Nanobody design against a Mycoplasma ribosomal-protein-alanine acetyltransferase

The site on this ribosomal-protein-alanine acetyltransferase, from an unclassified Mycoplasma, posed a problem of mixed chemistry. Its strands and loops placed hydrophobic side chains among acidic and basic ones, so a binder had to cover nonpolar surface while accommodating charges of both signs. All structures here were modeled, and every effect on binding is a prediction rather than a measurement.

Target sequence: MIKEIAKEKVINIFNIDEIDSPFRKYFCYEEEDILGYFCIDIIYEKIELVNIFVKNEYRNRKIGTFMLKYLIDFARNNNIYNITLEVDENNIYAIKLYEKCGFIKKAIRKNYYNNSDGILMELII

Starting nanobody: QVQLVESGGGLVQAGGSLRLSCAASGFTYPINIMAWYRQAPGKEREWVAAIIVSAGITKYADSVKGRFTISRDNAKNTVYLQMNSLKPEDTAVYYCYVRSFGHYWGQGTQVTVSA

Structure prediction before any mutation:
Amino acid sequence: MIKEIAKEKVINIFNIDEIDSPFRKYFCYEEEDILGYFCIDIIYEKIELVNIFVKNEYRNRKIGTFMLKYLIDFARNNNIYNITLEVDENNIYAIKLYEKCGFIKKAIRKNYYNNSDGILMELII
Amino acid sequence: QVQLVESGGGLVQAGGSLRLSCAASGFTYPINIMAWYRQAPGKEREWVAAIIVSAGITKYADSVKGRFTISRDNAKNTVYLQMNSLKPEDTAVYYCYVRSFGHYWGQGTQVTVSA
Repeated sequence: MIKEIAKEKVINIFNIDEIDSPFRKYFCYEEEDILGYFCIDIIYEKIELVNIFVKNEYRNRKIGTFMLKYLIDFARNNNIYNITLEVDENNIYAIKLYEKCGFIKKAIRKNYYNNSDGILMELII
Repeated sequence: QVQLVESGGGLVQAGGSLRLSCAASGFTYPINIMAWYRQAPGKEREWVAAIIVSAGITKYADSVKGRFTISRDNAKNTVYLQMNSLKPEDTAVYYCYVRSFGHYWGQGTQVTVSA
């Protein structure tokens, strides 16, 4: 099940290093335990997916897909115009997952990551 | 090329005021958020004040409410932080932050508040 949770609970379970924001919300994927999380910034009619993470031992269970689909439905239900994100050009698996969910590559930021470019992607709702 | 240029930092006595400025240029996409963060030695960088550009909505950290005011000059793409009633605990490097299609940070400006 996916639900909103407090930042402090995410810190206690995951090693997060995202810089804080007054627009931030945290969500988790929970079965018996919390197996993954994502965080977003809600900026009027726009959402940025700031981070999405699944515990390594649970990566083969499509938990990331479930979280993305939940986020897209959340955006539809809340008058959101778009969802944006940044991803390392070398993270081919994540890029394909985002494209499968309807995200489109929109821009490149050269050398945004260590030795690689960042790809800006967008889904218009 | 995107540039964020902060100015206005310095040394001030407790109770004094400073006004920080950040001039933003080179953005291809609309600016969504302009904000100020700060980082004291040995501490995490924390948000201080933010403005959602399209709506003119402002937000403040509890520690600065009533003392700091964020504002923006639309014509110049410049964001300001008016800091009044400064306290020694406001001492930090202050960073301009812009959210456009992506995250952008300035180099930082030092604010030092002496007792």

Residues are numbered sequentially along each chain, not by an antibody scheme. Changes always refer to the nanobody. Each candidate was built from and compared with the template, meaning the best design up to that point.

Candidate 1. G102F+H103T altered CDR3, where G102 only grazed target E86, R109 and L120. H103 lay against target E48, hydrogen-bonded to it, and made a backbone hydrogen bond to target R109. The candidate ranked worse and was dropped. F102 reached target E86, A107, I108, R109 and L120, but T103 kept only the backbone bond, and binder F101 left target K106. The added packing may not have made up for the lost E48 bond and the shift at F101.

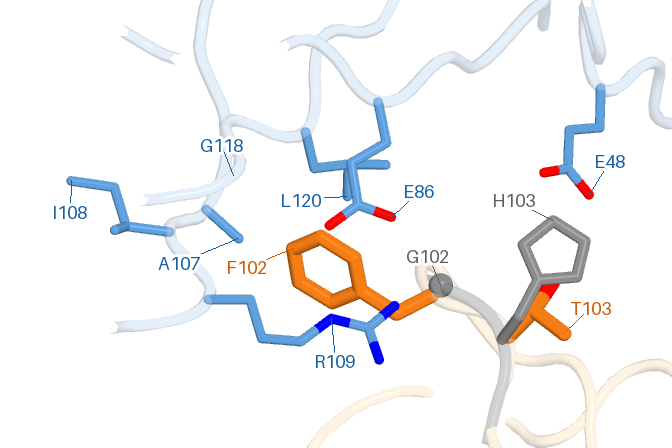
G102F+H103T near target E48, E86, R109 and L120, with old side chains in gray, new ones in orange and target residues in blue. Each close-up shows one of several predicted models, with close polar atoms joined by dashes; a bond that most other predictions lack is treated as absent in the text.

Candidate 2. N32P+H103K replaced CDR1 N32, a hydrogen-bond partner of target K46, and again the histidine at target E48 and R109. The pair was predicted to impair binding and was not kept. P32 had no lasting contact, while K103 made only a backbone hydrogen bond to target Y112. Binder R99 and F101 also shifted their packing. Giving up polar contacts in both loops was a plausible cause.

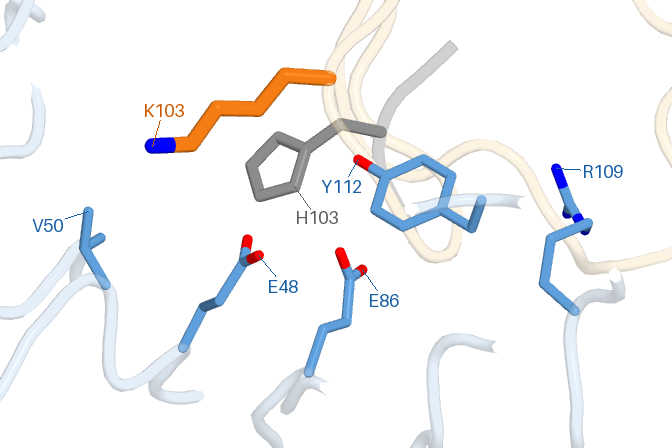
H103K with target E48, V50, E86, R109 and Y112.

Candidate 3. K59A+H103R changed CDR2 K59, which rested on target P22 and F23, along with H103 at target E48 and R109. The result was a predicted loss, leaving the template in place. A59 no longer held the target loop, and R103 merely brushed target V50, R109 and Y112. Like lysine, arginine formed no salt bridge with target E48, suggesting that positive charge could not substitute for the fit of histidine.

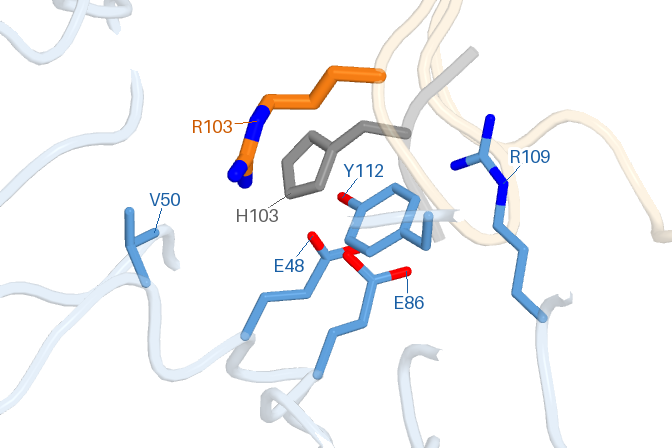
H103R with target E48, V50, E86, R109 and Y112.

Candidate 4. G102I put a branched side chain where glycine had skimmed target E86, R109 and L120. It was predicted to be deleterious and was discarded. I102 packed against target E86 and R109, while binder F101 moved off target T84 and K106 toward A107. As in candidate 1, bulk at this position appeared to displace the neighboring ring.

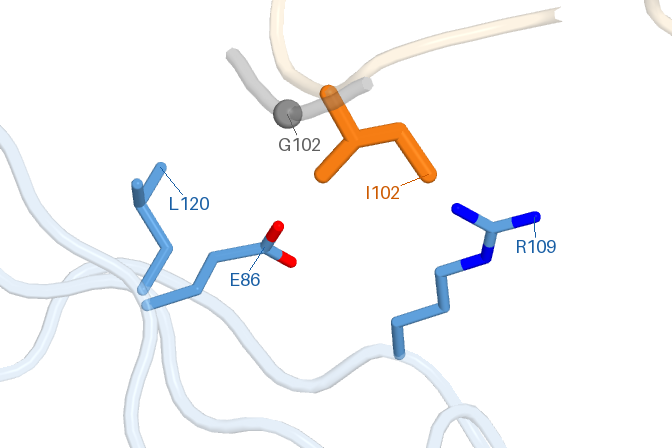
G102I with target E86, R109 and L120.

Candidate 5. R99H+F101K replaced CDR3 R99, which formed salt bridges with target D41 and E48 and touched I43, but lay near the like charge of target R24. F101 had covered target T84, K106 and L120. This candidate ranked far worse and was set aside. No reliable binding arrangement emerged, so contacts could not explain the loss. On chemical grounds, lysine seemed a poor match for a partly hydrophobic patch that already held a lysine.

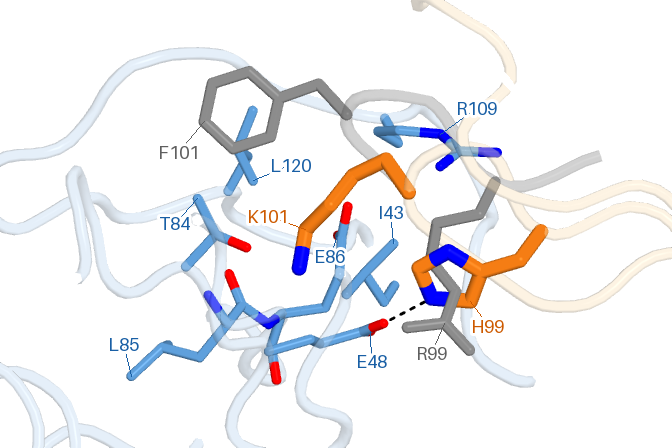
R99H+F101K with target I43, E48, T84, E86, R109 and L120.

Candidate 6. A55N+R99E changed CDR2 A55, which sat against target Y44, and reversed the charge of the arginine paired with target D41 and E48. The combination was predicted to improve binding and became the template. N55 scarcely reached Y44, and E99 lay near the like charge of E48. Binder W47 gained contact with target D20, K59 hydrogen-bonded to the backbone of target P22, and N32 traded its bond to target K46 for packing. Relief of repulsion from target R24 may have helped, but the contacts gave no clear explanation, and neither change was tested alone.

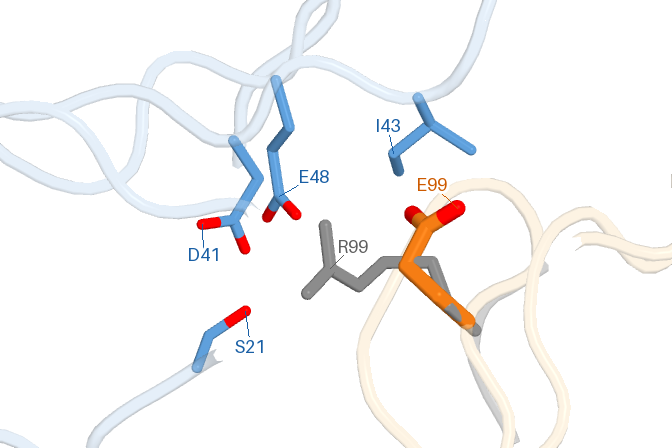
R99E with target S21, D41, I43 and E48.

Candidate 7. I33W enlarged a CDR1 residue that touched target F23 and I43. It ranked better and was carried forward. W33 retained both partners and extended over target S21 and P22. The broad indole probably covered this largely nonpolar surface more fully, offsetting the loss of the bond from binder K59 to target P22 and of some packing by binder N32 and H103.

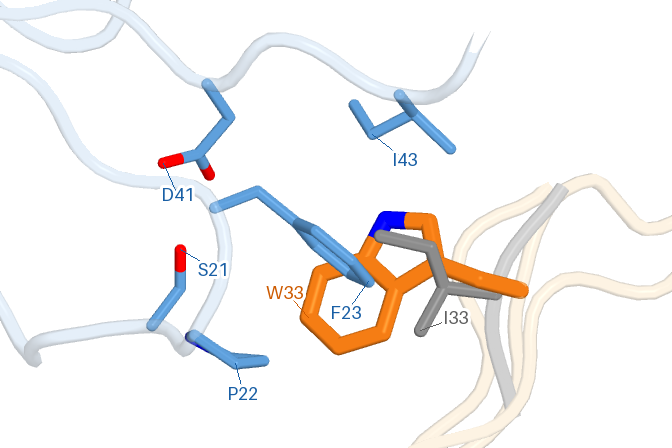
I33W with target S21, P22, F23, D41 and I43.

Candidate 8. A50K+Y104M replaced CDR2 A50, tucked against target F23, and CDR3 Y104, which lay on target R109. The predicted loss was large, and the template stood. The model could not place this binder with confidence. A long, charged side chain may have had no room beside F23, although removal of the ring from R109 could also have contributed.

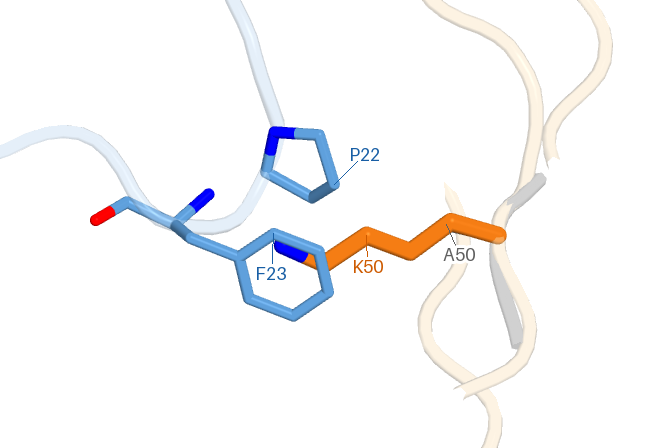
A50K overlaid on the template's pose, with target P22 and F23.

Candidate 9. F101G+Y104H changed the CDR3 rings lying on target T84, K106 and L120 and on target R109, respectively. The candidate was expected to be a much weaker binder and was dropped. H104 hydrogen-bonded to R109, but G101 made only glancing contact with target E86, R109 and L120. Uncovering the strand surface, and perhaps loosening the loop with a glycine, likely outweighed the new bond.

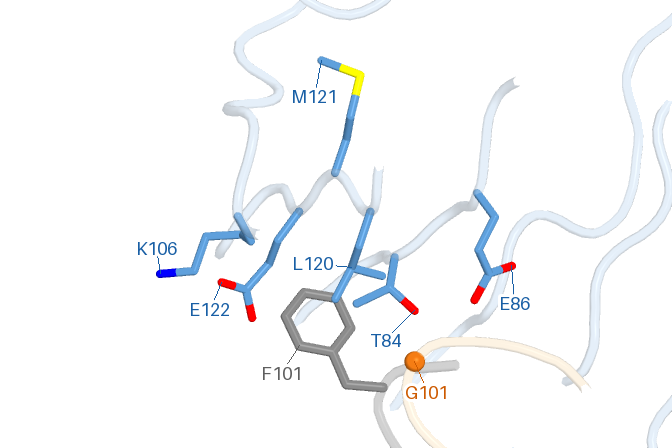
F101G with target T84, E86, K106, L120 and E122.

Candidate 10. N32D+F101Y introduced an acid where N32 hydrogen-bonded to target K46, and added a hydroxyl to the ring on target T84, K106 and L120. It ranked worse and was not adopted. D32 formed a salt bridge with K46, while Y101 hydrogen-bonded to target N82 and E122 but left K106. Despite the added polar contacts, the cost of burying a hydroxyl or repositioning the ring may have dominated; the two changes were not separated.

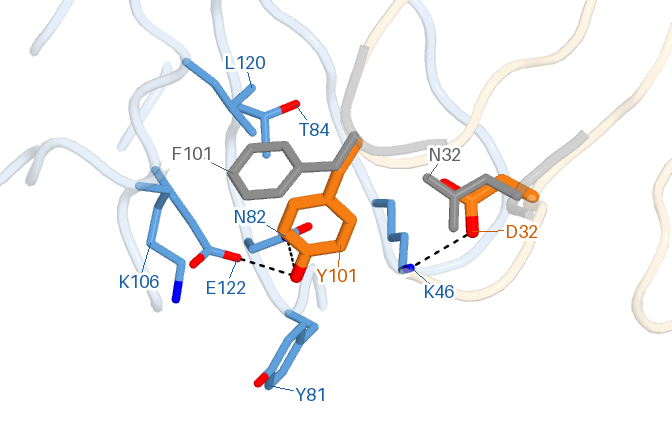
N32D+F101Y with target K46, N82, T84, K106, L120 and E122.

Candidate 11. Y29K+A50I+K59Q+G102L touched all three CDRs. Y29 had grazed target K106 and A107, A50 met target F23, K59 met target P22 and F23, and G102 skimmed target E86 and R109. The set was predicted to be strongly deleterious and was discarded. With no dependable model of the complex, no one change could be blamed, though larger residues at binder positions 50 and 102 had also featured in earlier losses.

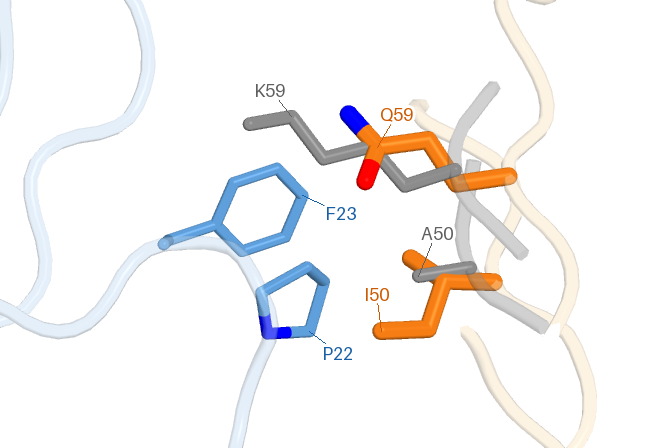
A50I+K59Q with target P22 and F23.

Candidate 12. E99Y replaced the glutamate lying near the like charge of target E48. It was predicted to be neutral, so the template kept E99. Y99 packed against E48, and binder N32 picked up target I43. Exchanging an apparent repulsion for packing brought no clear benefit, suggesting that charge at this position was not decisive.

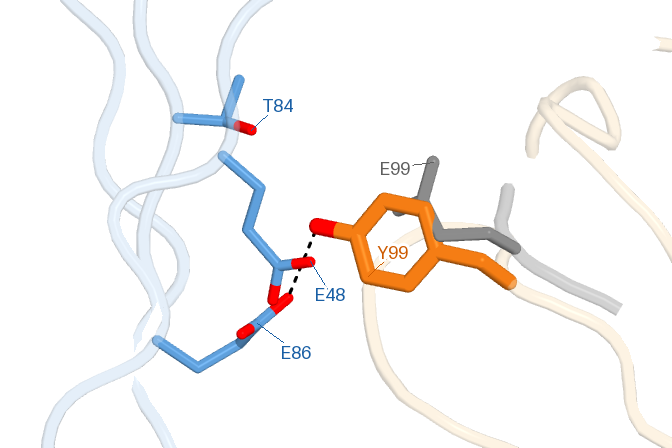
E99Y with target E48, T84 and E86.

Candidate 13. F101V+H103N shortened the residue covering target T84, K106 and L120 and replaced the histidine bonded to target E48 and R109. The pair was predicted to impair binding severely and was not retained. N103 preserved both hydrogen bonds and added one to target E86, whereas V101 reached only L120. With the polar contacts intact, reduced coverage at position 101 was the likelier cause.

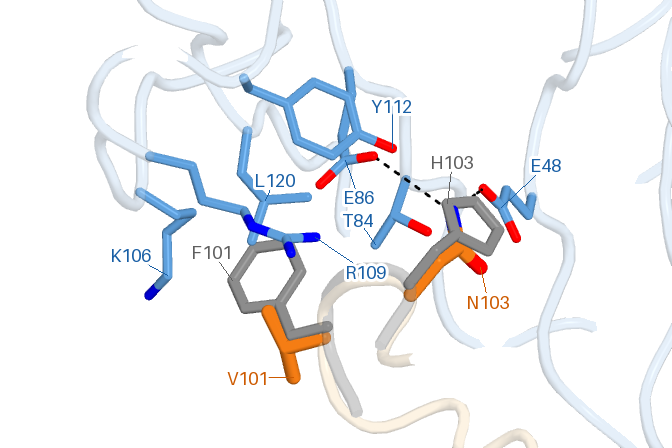
F101V+H103N with target E48, T84, E86, K106, R109 and L120.

Candidate 14. Y29F+N32D+E99Y+G102A changed Y29 at the edge of target K106 and A107, N32 bonded to target K46, E99 near target E48, and G102 beside target E86 and R109. This was a predicted gain and became the template. F29 settled on A107, and D32 formed a salt bridge with K46. Y99 packed against target I43 and E48 and hydrogen-bonded to T84. A102 met target R109 and L120, while binder F101 kept its partners and added target E122. A methyl group apparently fitted where larger groups had not. Credit stayed with the whole set, since E99Y alone had been neutral and N32D had appeared in a loss.

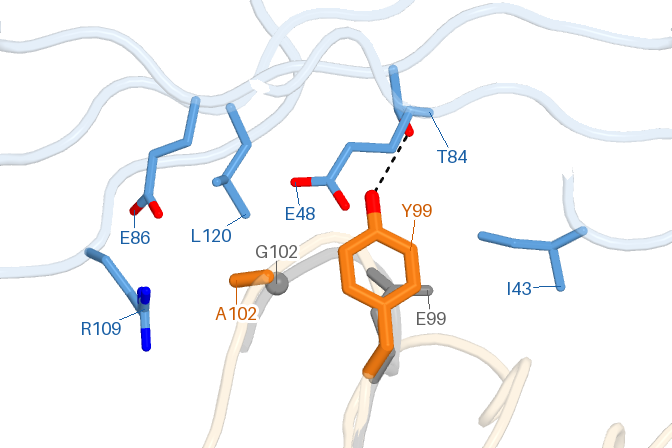
E99Y+G102A with target I43, E48, T84, E86, R109 and L120.

Candidate 15. D32Y+Y99I+F101M+Y104F replaced the acid paired with target K46 and the tyrosine on target I43, E48 and T84. It also changed F101, on target T84, K106 and L120 through E122, and Y104, on target R109. It ranked far worse, and the template was unchanged. Much of the packing survived, and M101 made a backbone hydrogen bond to T84, but the salt bridge and the Y99 hydrogen bond disappeared. Binder F29 also left target A107, and W33 left target S21 and P22. The damage was probably spread across several positions.

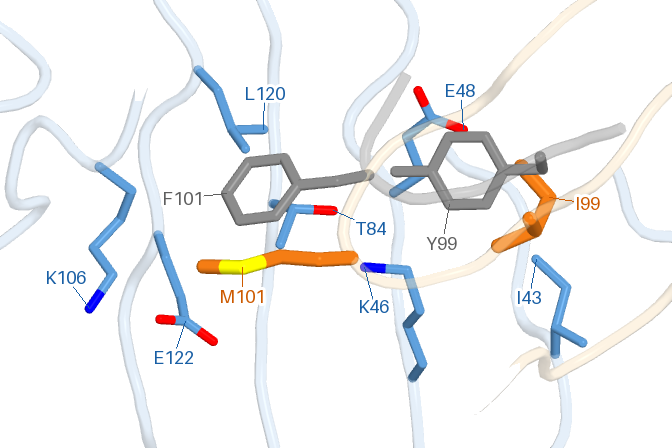
Y99I+F101M with target I43, E48, T84, K106, L120 and E122.

Candidate 16. W33I restored the original isoleucine where tryptophan spanned target S21, P22, F23 and I43. The candidate ranked about the same, and W33 stayed. I33 touched only F23 and I43, and binder I52 lost target I43. The advantage of tryptophan in candidate 7 therefore seemed to depend on the rest of the design.

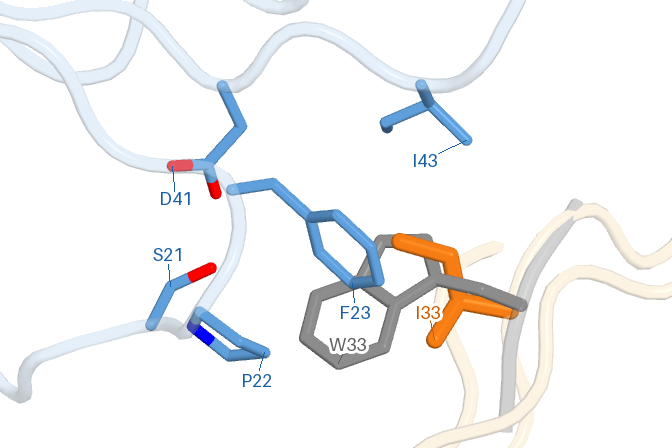
W33I with target S21, P22, F23, D41 and I43.

Candidate 17. W33F put a smaller aromatic ring in place of the indole on target S21, P22, F23 and I43. It was expected to be a much weaker binder and was dropped. F33 kept F23 and I43, binder I52 lost target I43, and binder A102 lost target R109. These contacts closely resembled those of the tolerated isoleucine, so they did not account for so large a loss.

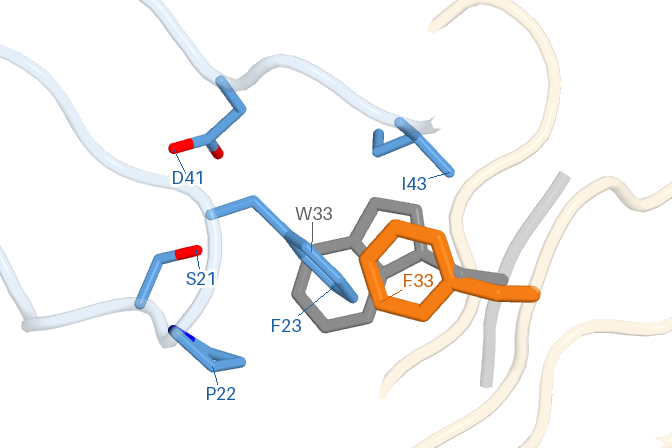
W33F with target S21, P22, F23, D41 and I43.

The best design overall was candidate 14, which carried Y29F+N32D+I33W+A55N+R99Y+G102A relative to the start. It ranked far better than the starting nanobody, and its interface was predicted with confidence.

Final nanobody: QVQLVESGGGLVQAGGSLRLSCAASGFTFPIDWMAWYRQAPGKEREWVAAIIVSNGITKYADSVKGRFTISRDNAKNTVYLQMNSLKPEDTAVYYCYVYSFAHYWGQGTQVTVSA

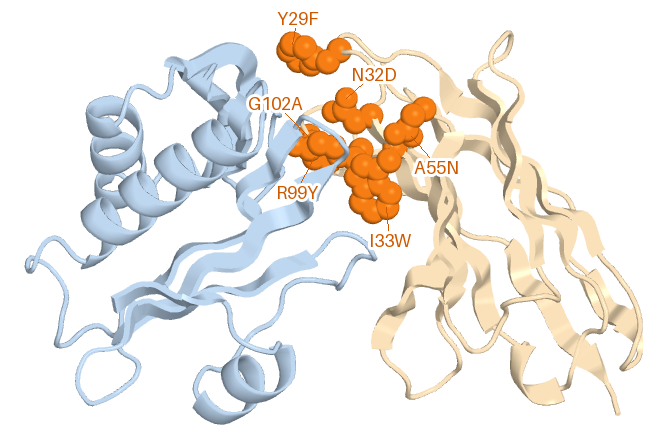
The whole final complex, with the target in pale blue, the binder in pale orange and side chains that differ from the start as orange spheres.

The predictions favored a binder that covered two nonpolar patches and paired with the charges between them. Around target P22, F23 and I43, they favored tryptophan at binder position 33, with isoleucine tolerated in the final setting, supported by a small A50 and by I52 and K59. Framework Y37, W47 and W105, never varied, held the target loop from I19 to P22.

On the target strands, the predictions favored phenylalanine at binder position 101 over T84, K106 and L120, histidine at 103 for E48 and R109, and tyrosine at 104 against R109. Every candidate that replaced one of these ranked lower, though always with other changes present. Aspartate at 32 opposite target K46, phenylalanine at 29, tyrosine at 99 and alanine at 102 were favored as a group. The changes to avoid were side chains larger than alanine at 102, phenylalanine at 33 and, less certainly, enlargement at 50. Added hydrogen bonds did not rescue the predicted binding of candidates that gave up F101.